# A nanobody against an Ig-like domain of interleukin-1 receptor accessory protein

The binder covers a sheet face of aliphatic and small polar side chains, bordered by loops where glutamates and lysines lie close together. This surface belongs to an Ig-like C2-type domain of human interleukin-1 receptor accessory protein.

Target sequence: PPVIHSPNDHVVYEKEPGEELLIPCTVYFSFLMDSRNEVWWTIDGKKPDDITIDVTINESISHSRTEDETRTQILSIKKVTSEDLKRSYVCHARSAKGEVAKAAKVK

Starting nanobody, 116 residues: QLQLVESGGGLVQAGGSMRLSCAASGSIIGVLMGWHRQAPGKQRELVAAIIGLATLYDDSVKGRFTISRDNTKNTVYLQMNSLKVEDTAVYYCARSSESNPSKRYWGQGTQVTVSS

Here is the predicted structure of the unmutated complex.
């Protein structure tokens, strides 16, 4: 199954309204798989549609012999509101070998 | 004491190119690094960020600006192409980390002025 390296359970994103929020969803996938490796964010259980999010997907640095890959989606909110600080931000990953998720701690 | 030193700013004609550098006094491996800018009378806004191989860009600069890094030199770069007058601002390098994301370290800033 994929391994979520970020967000980390030991980290809390403390922000004041008006500040930016940047949270990487960084996921390690062992062994190159077909196009079924996925990474995505949800906000309050939904895909981001009312909050600006810049999404970047990167392949692993590993050379082809290992076929490992790392994918990252960085969640970005330019100016958080008090409401944004109360939302649930969850990093999700799926591969042929399973699905995992991890919530970012924001307050 | 962590320090960030920006360089490479200056005056450039619209349509031109410029490369900014940010030298960090410590390792940037695993660290979310970024460039922000502040135009006169406006608030500081994110331009681009990088962690590992992952990058993100403000929509206003996508396709024109490229953020990159050299871990051996602890340096982050911003390559700016097809510059527009609205890109005129003071550009700041920023450092955040997963272990303490409530802290943000800023450089002193470098002025970029784009003339028409």
């Amino acid at each position: 199954p994929p391994v979520i390296h970020s967000p980390n359970d030991h980290v809390v994103y403390e922000k004041e309204p008006g500040e930016e929020l940047l949270i990487p969803c960084t996921v390690y996938f062992s062994f190159l798989m077909d196009s079924r490796n996925e990474v995505w964010w949800t906000i309050d259980g939904k895909k981001p549609d009312d909050i600006t999010i810049d999404v970047t997907i990167n392949e692993s640095i590993s050379h082809s012999r290992t076929e490992d890959e790392t994918r990252t989606q960085i969640l970005s909110i330019k100016k958080v509101t008090s409401e944004d600080l109360k939302r649930s931000y969850v990093c999700h990953a799926r591969s042929a070998k399973g699905e995992v998720a991890k919530a970012a701690k924001v307050k | 004491q962590l320090q960030l030193v920006e360089s490479g700013g200056g005056l450039v004609q619209a349509g031109g190119s410029m490369r900014l550098s940010c030298a960090a006094s410590g390792s940037i491996i695993g660290v979310l690094m970024g460039w922000h800018r502040q135009a006169p009378g406006k608030q500081r806004e994110l331009v681009a960020a990088i962690i590992g191989l992952a990058t993100l860009y403000d929509d206003s600069v996508k396709g024109r600006f490229t953020i990159s890094r050299d871990n051996t030199k602890n340096t982050v770069y911003l390559q700016m192409n097809s510059l527009k007058v609205e890109d005129t601002a003071v550009y700041y390098c920023a450092r955040s980390s997963e272990s303490n994301p409530s802290k943000r370290y800023w450089g002193q800033g470098t002025q970029v002025t784009v003339s028409s």

All structures and outcomes here come from computational prediction, and none is measured. Numbering runs sequentially along each chain, without an antibody scheme.

Initially, the binder's CDR2 residues I51, A54 and L56 gather around target I74, while binder L32 and L46 rest on target L22. In CDR3, P101 covers target V11 to Y13, and R104 reaches toward target K15 and E20. Each step modifies the parent sequence, the best design so far.

## 1. Positions 58, 98 and 101

D to W at position 58, E to W at 98 and P to I at 101 are together expected to reduce affinity. The parent's D58 forms a salt bridge with target K78, P101 lies on target V11 to Y13, and E98 grazes target V11. The variant cannot be placed reliably, so losing the charge pair or the rigid proline is only a possible cause. The parent stays.

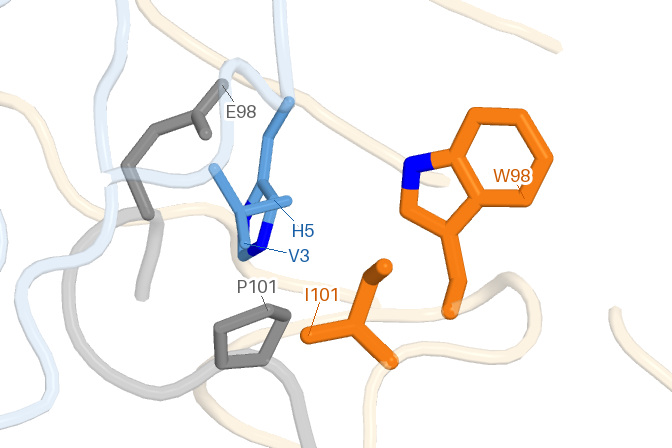
P to I at 101 and E to W at 98 near target V3 and H5, with the old binder overlaid on the new pose (old side chains gray, new orange, target residues blue). These views use one predicted model apiece and draw its polar contacts as dashes; the text goes by what most predictions agree on, which may be fewer bonds.

## 2. Position 104

With R to Y at position 104, predicted affinity increases. Arginine makes a salt bridge with target E20 but also brings positive charge close to target K15. Tyrosine only brushes target K15, E20 and L22, and binder S102 gains contact with target Y13. Relief of repulsion plausibly outweighs the lost salt bridge. Y104 is carried forward.

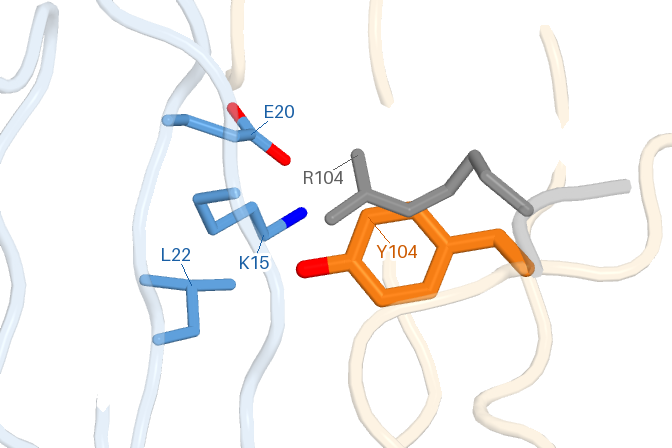
R to Y at 104, with target K15, E20 and L22.

## 3. Positions 51, 53 and 104

I to L at position 51, L to G at 53 and Y to N at 104 give what is expected to be a weaker binder. L51 keeps target P24 but trades I74 for T72, and G53 makes a backbone hydrogen bond to target S60. N104 has no lasting contact, and binder S102 loses its packing against target E14 and K15. A looser CDR3 may be the cost, though no substitution is isolated. None is kept.

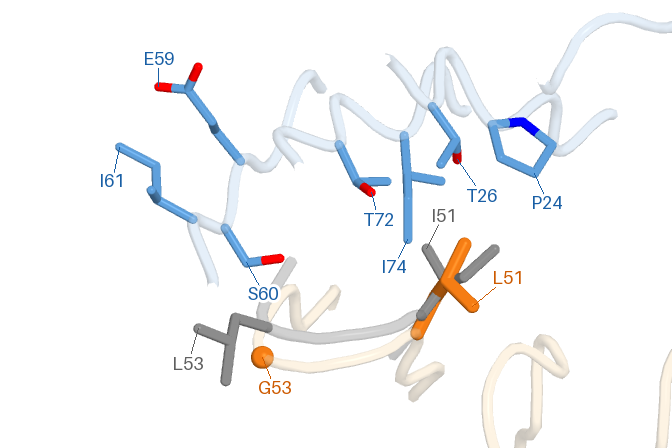
I to L at 51 and L to G at 53, with target P24, S60, T72 and I74.

## 4. Positions 53, 97 and 104

After L to E at position 53, S to D at 97 and Y to F at 104, the modelled interface deteriorates. E53 engages target S60 and S62, but neither D97 nor F104 holds a contact. Binder L32 leaves target L22, and binder S102 loses its backbone hydrogen bond to target K15. As in step 3, replacing Y104 accompanies a less attached CDR3, suggesting that its hydroxyl may matter. The parent is retained.

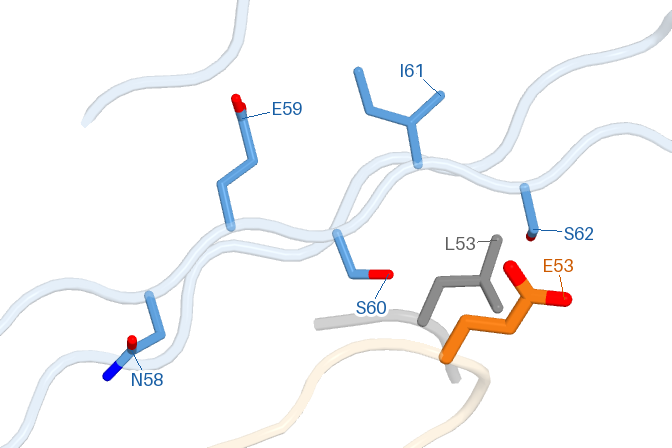
L to E at 53, with target N58 to S62.

## 5. Positions 51, 52 and 54

This step combines I to Y at position 51, G to N at 52 and A to V at 54. Predicted affinity increases greatly. Y51 keeps target P24 and I74 and adds T72, while N52 lightly meets target T26 and T72. V54 extends alanine's footprint on target T72 and I74 to N58, E59 and S60. Larger CDR2 side chains seem to cover the sheet more fully, but the credit belongs to the group. All three enter the parent sequence.

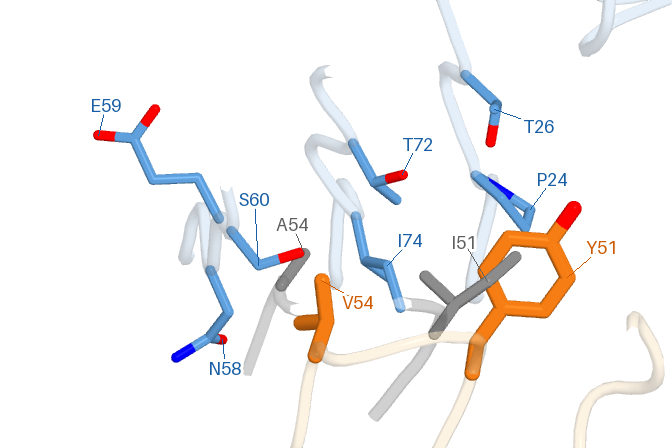
A to V at 54 and I to Y at 51, with target P24, N58 to S60, T72 and I74.

## 6. Position 99

S to K at position 99 is predicted to be harmless, with no clear benefit. Serine skims target H10 and V11, and lysine adds only a glancing approach to V12. Its charge apparently finds no partner, and the parent keeps S99.

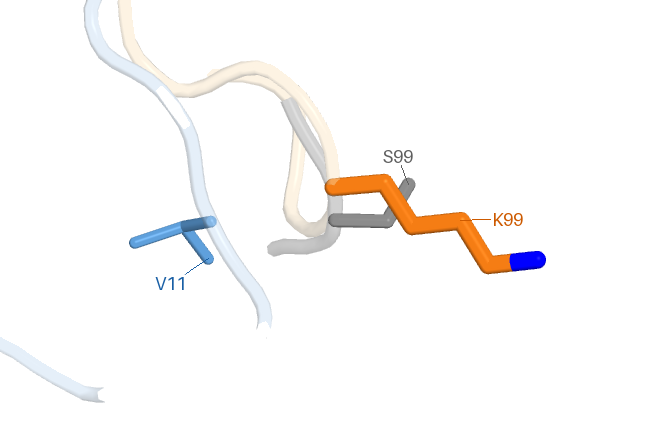
S to K at 99, with target V11.

## 7. Positions 51, 54 and 104

Reverting Y to I at position 51, V to A at 54 and Y to R at 104 is expected to reduce affinity sharply. I51 loses target T72, and A54 gives up packing on target N58 to S60, although its backbone bonds to S60. Y104, which in this parent hydrogen-bonds to target E20, gives way to a salt bridge that again puts positive charge beside target K15. Thinner packing and repulsion may both contribute. The parent stands.

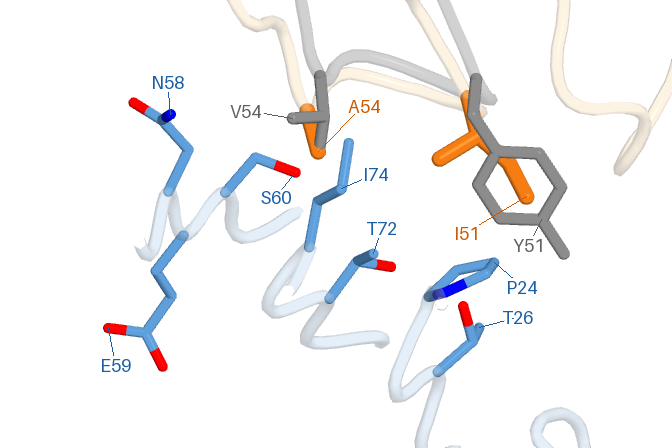
V to A at 54 and Y to I at 51, with target P24, S60, T72 and I74.

## 8. Positions 53, 54 and 104

L to K at position 53, V to A at 54 and Y to R at 104 are predicted to be very harmful together. In the parent, L53 is peripheral, V54 sits on the sheet and Y104 bonds to target E20. No dependable binding arrangement emerges for the variant, so new contacts cannot explain the drop. The set is discarded.

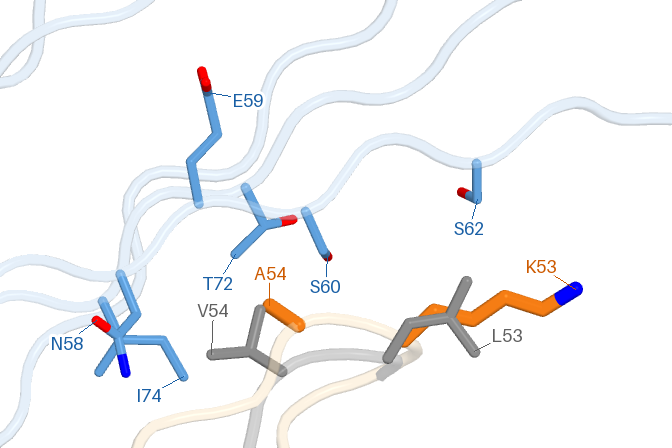
V to A at 54 and L to K at 53, with target S60, S62, T72 and I74.

## 9. Positions 53, 99 and 102

With L to E at position 53, S to K at 99 and S to G at 102, the modelled interface improves. E53, like leucine, is marginal. K99 now pairs backbone to backbone with target V12. G102 replaces serine's contacts along target Y13 to K15 with a backbone hydrogen bond to K15. Binder N100 gains hydrogen bonds to target E14, against which binder K103 also settles.

Since K99 alone changes little in step 6, glycine may let CDR3 fit the target loop more closely, though it is not tested separately. All three substitutions are carried forward.

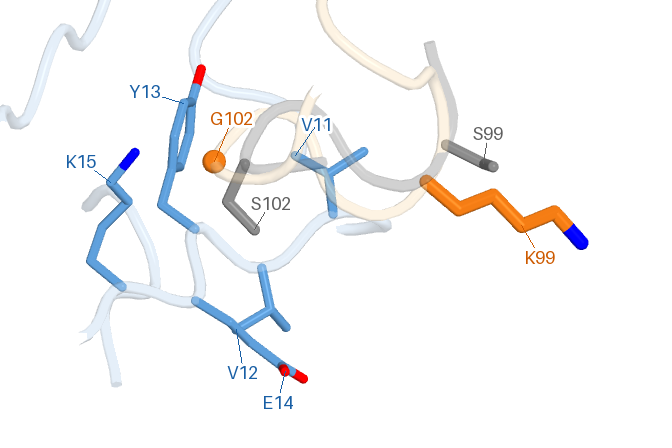
S to G at 102 and S to K at 99, with target V11 to K15.

## 10. Positions 52, 99 and 100

The substitutions are N to Q at position 52, K to W at 99 and N to E at 100, and predicted affinity decreases. Q52 loses the hydrogen bond to target T72, and W99 leans on target V11 without the backbone bond to V12. E100 no longer holds target E14, plausibly because the carboxylates repel. Binder H36 also loses its bond to target E20. The parent is unchanged.

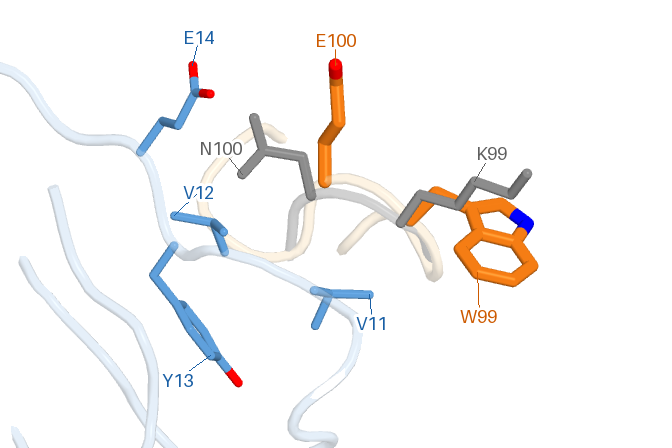
K to W at 99 and N to E at 100, with target V11 to E14.

## 11. Positions 54, 56 and 104

V to A at position 54, L to Q at 56 and Y to R at 104 are expected to make a much weaker binder. A54 covers less of the sheet. Q56 abandons target L22 and I74 for the polar target residues T56, N58 and S76. R104 again approaches target K15, while binder H36 and L46 lose target E20. New polar contacts, including a salt bridge from binder E45 to target K79, apparently do not compensate. Nothing is kept.

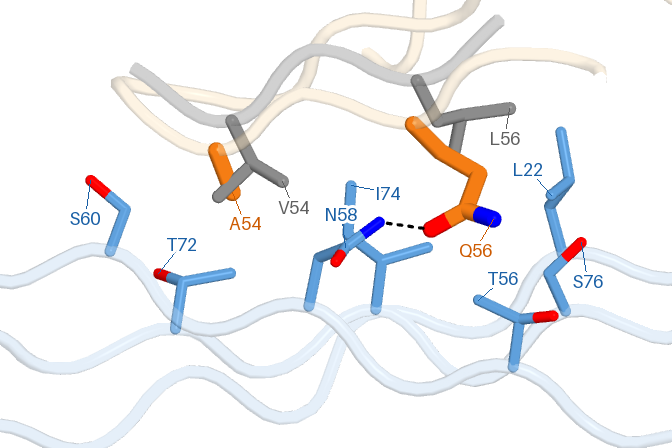
V to A at 54 and L to Q at 56, with target L22, N58, I74 and S76.

## 12. Positions 32, 51 and 102

Following L to V at position 32, Y to F at 51 and G to Y at 102, predicted affinity decreases steeply. The parent residues contact target L22, the P24 and T72 patch, and K15, respectively. A ring at 102 could crowd the target loop and a shorter side chain in CDR1 could miss L22, but without a trustworthy pose these remain guesses. The parent stays.

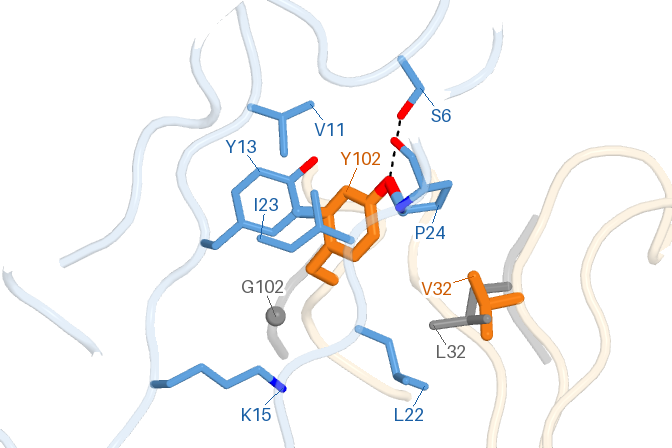
G to Y at 102 and L to V at 32, with target Y13, K15 and L22.

## 13. Position 54

V to A at position 54 leaves predicted affinity about the same. Alanine retains target T72 and I74, and a backbone hydrogen bond to target S60 may offset the lost packing. This suggests that the large losses in steps 7, 8 and 11 depend on the accompanying substitutions, among which R104 recurs. The parent keeps V54.

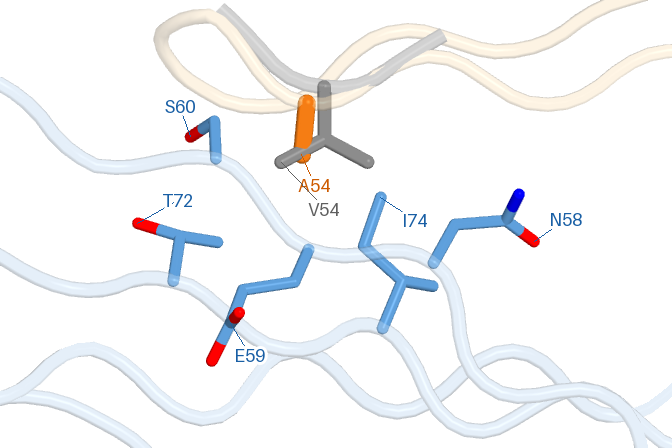
V to A at 54, with target N58 to S60, T72 and I74.

## 14. Positions 54, 99 and 103

With V to Q at position 54, K to Y at 99 and K to D at 103, the modelled interface deteriorates severely. The variant's placement is too uncertain to assign contacts. Judging from the parent, glutamine may fit poorly against target I74, and aspartate would bring negative charge to where K103 meets target E14. The fate of the backbone bond to target V12 is unknown. The set is dropped.

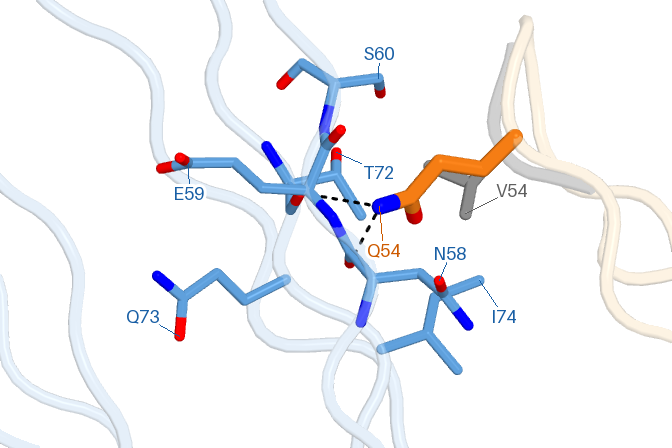
V to Q at 54, with target N58 to S60 and T72 to I74.

## 15. Position 52

N to Y at position 52 is predicted to be roughly neutral. The hydrogen bond to target T72 disappears and tyrosine finds no stable partner, so that bond seems dispensable. Elsewhere, binder Y104 gains packing on target E20 and binder V54 loses target E59. N52 remains.

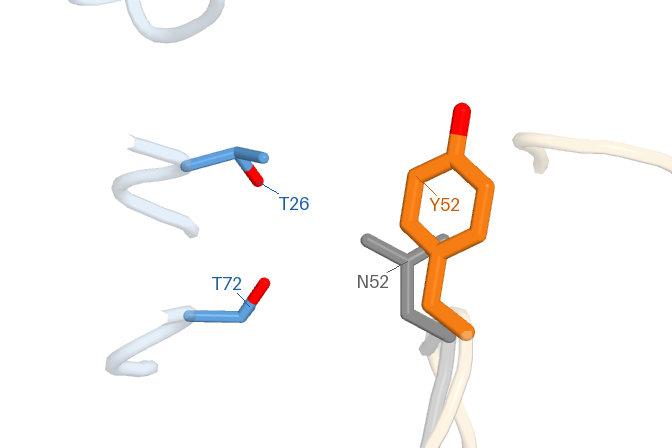
N to Y at 52, with target T26 and T72.

## The resulting design and what the target favors

The best design comes from step 9 and accumulates the substitutions of steps 2, 5 and 9. Its interface is confidently modelled, and it is expected to be a much stronger binder than the starting nanobody.

Final sequence: QLQLVESGGGLVQAGGSMRLSCAASGSIIGVLMGWHRQAPGKQRELVAAIYNEVTLYDDSVKGRFTISRDNTKNTVYLQMNSLKVEDTAVYYCARSSEKNPGKYYWGQGTQVTVSS

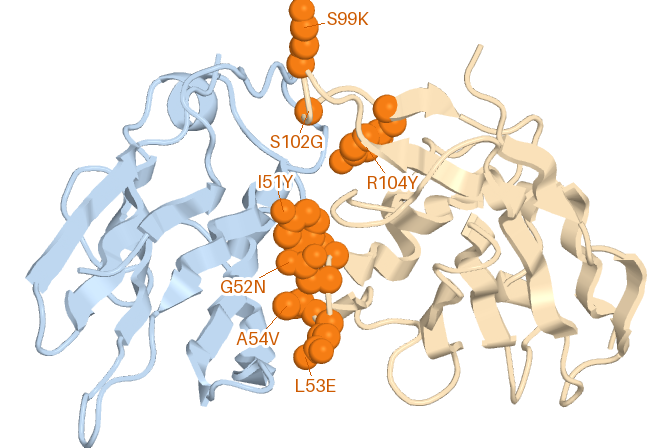
The whole final complex, target pale blue and binder pale orange, with side chains that differ from the start as orange spheres.

On the sheet, the predictions favor nonpolar cover: binder L32, L46 and L56 around target L22, Y51 over target P24 and T72, and a compact valine or alanine at 54 against target T72 and I74. Binder position 52 tolerates tyrosine, and 53 remains peripheral. Binder H36 and D58 supply polar links to target E20 and K78, though neither is tested alone.

Along target V11 to K15, they favor a CDR3 with backbone hydrogen bonds from K99 and G102, proline at 101, and a neutral amide at 100 facing target E14. The clearest single preference is tyrosine over arginine at binder position 104, where a cation pairing with target E20 also approaches target K15.

The predictions therefore argue against arginine at 104. More tentatively, because the evidence comes from combined substitutions, they disfavor acidic binder residues at 100 or 103, aromatic bulk at 99 or 102, and glutamine in place of the aliphatic side chains at 54 or 56.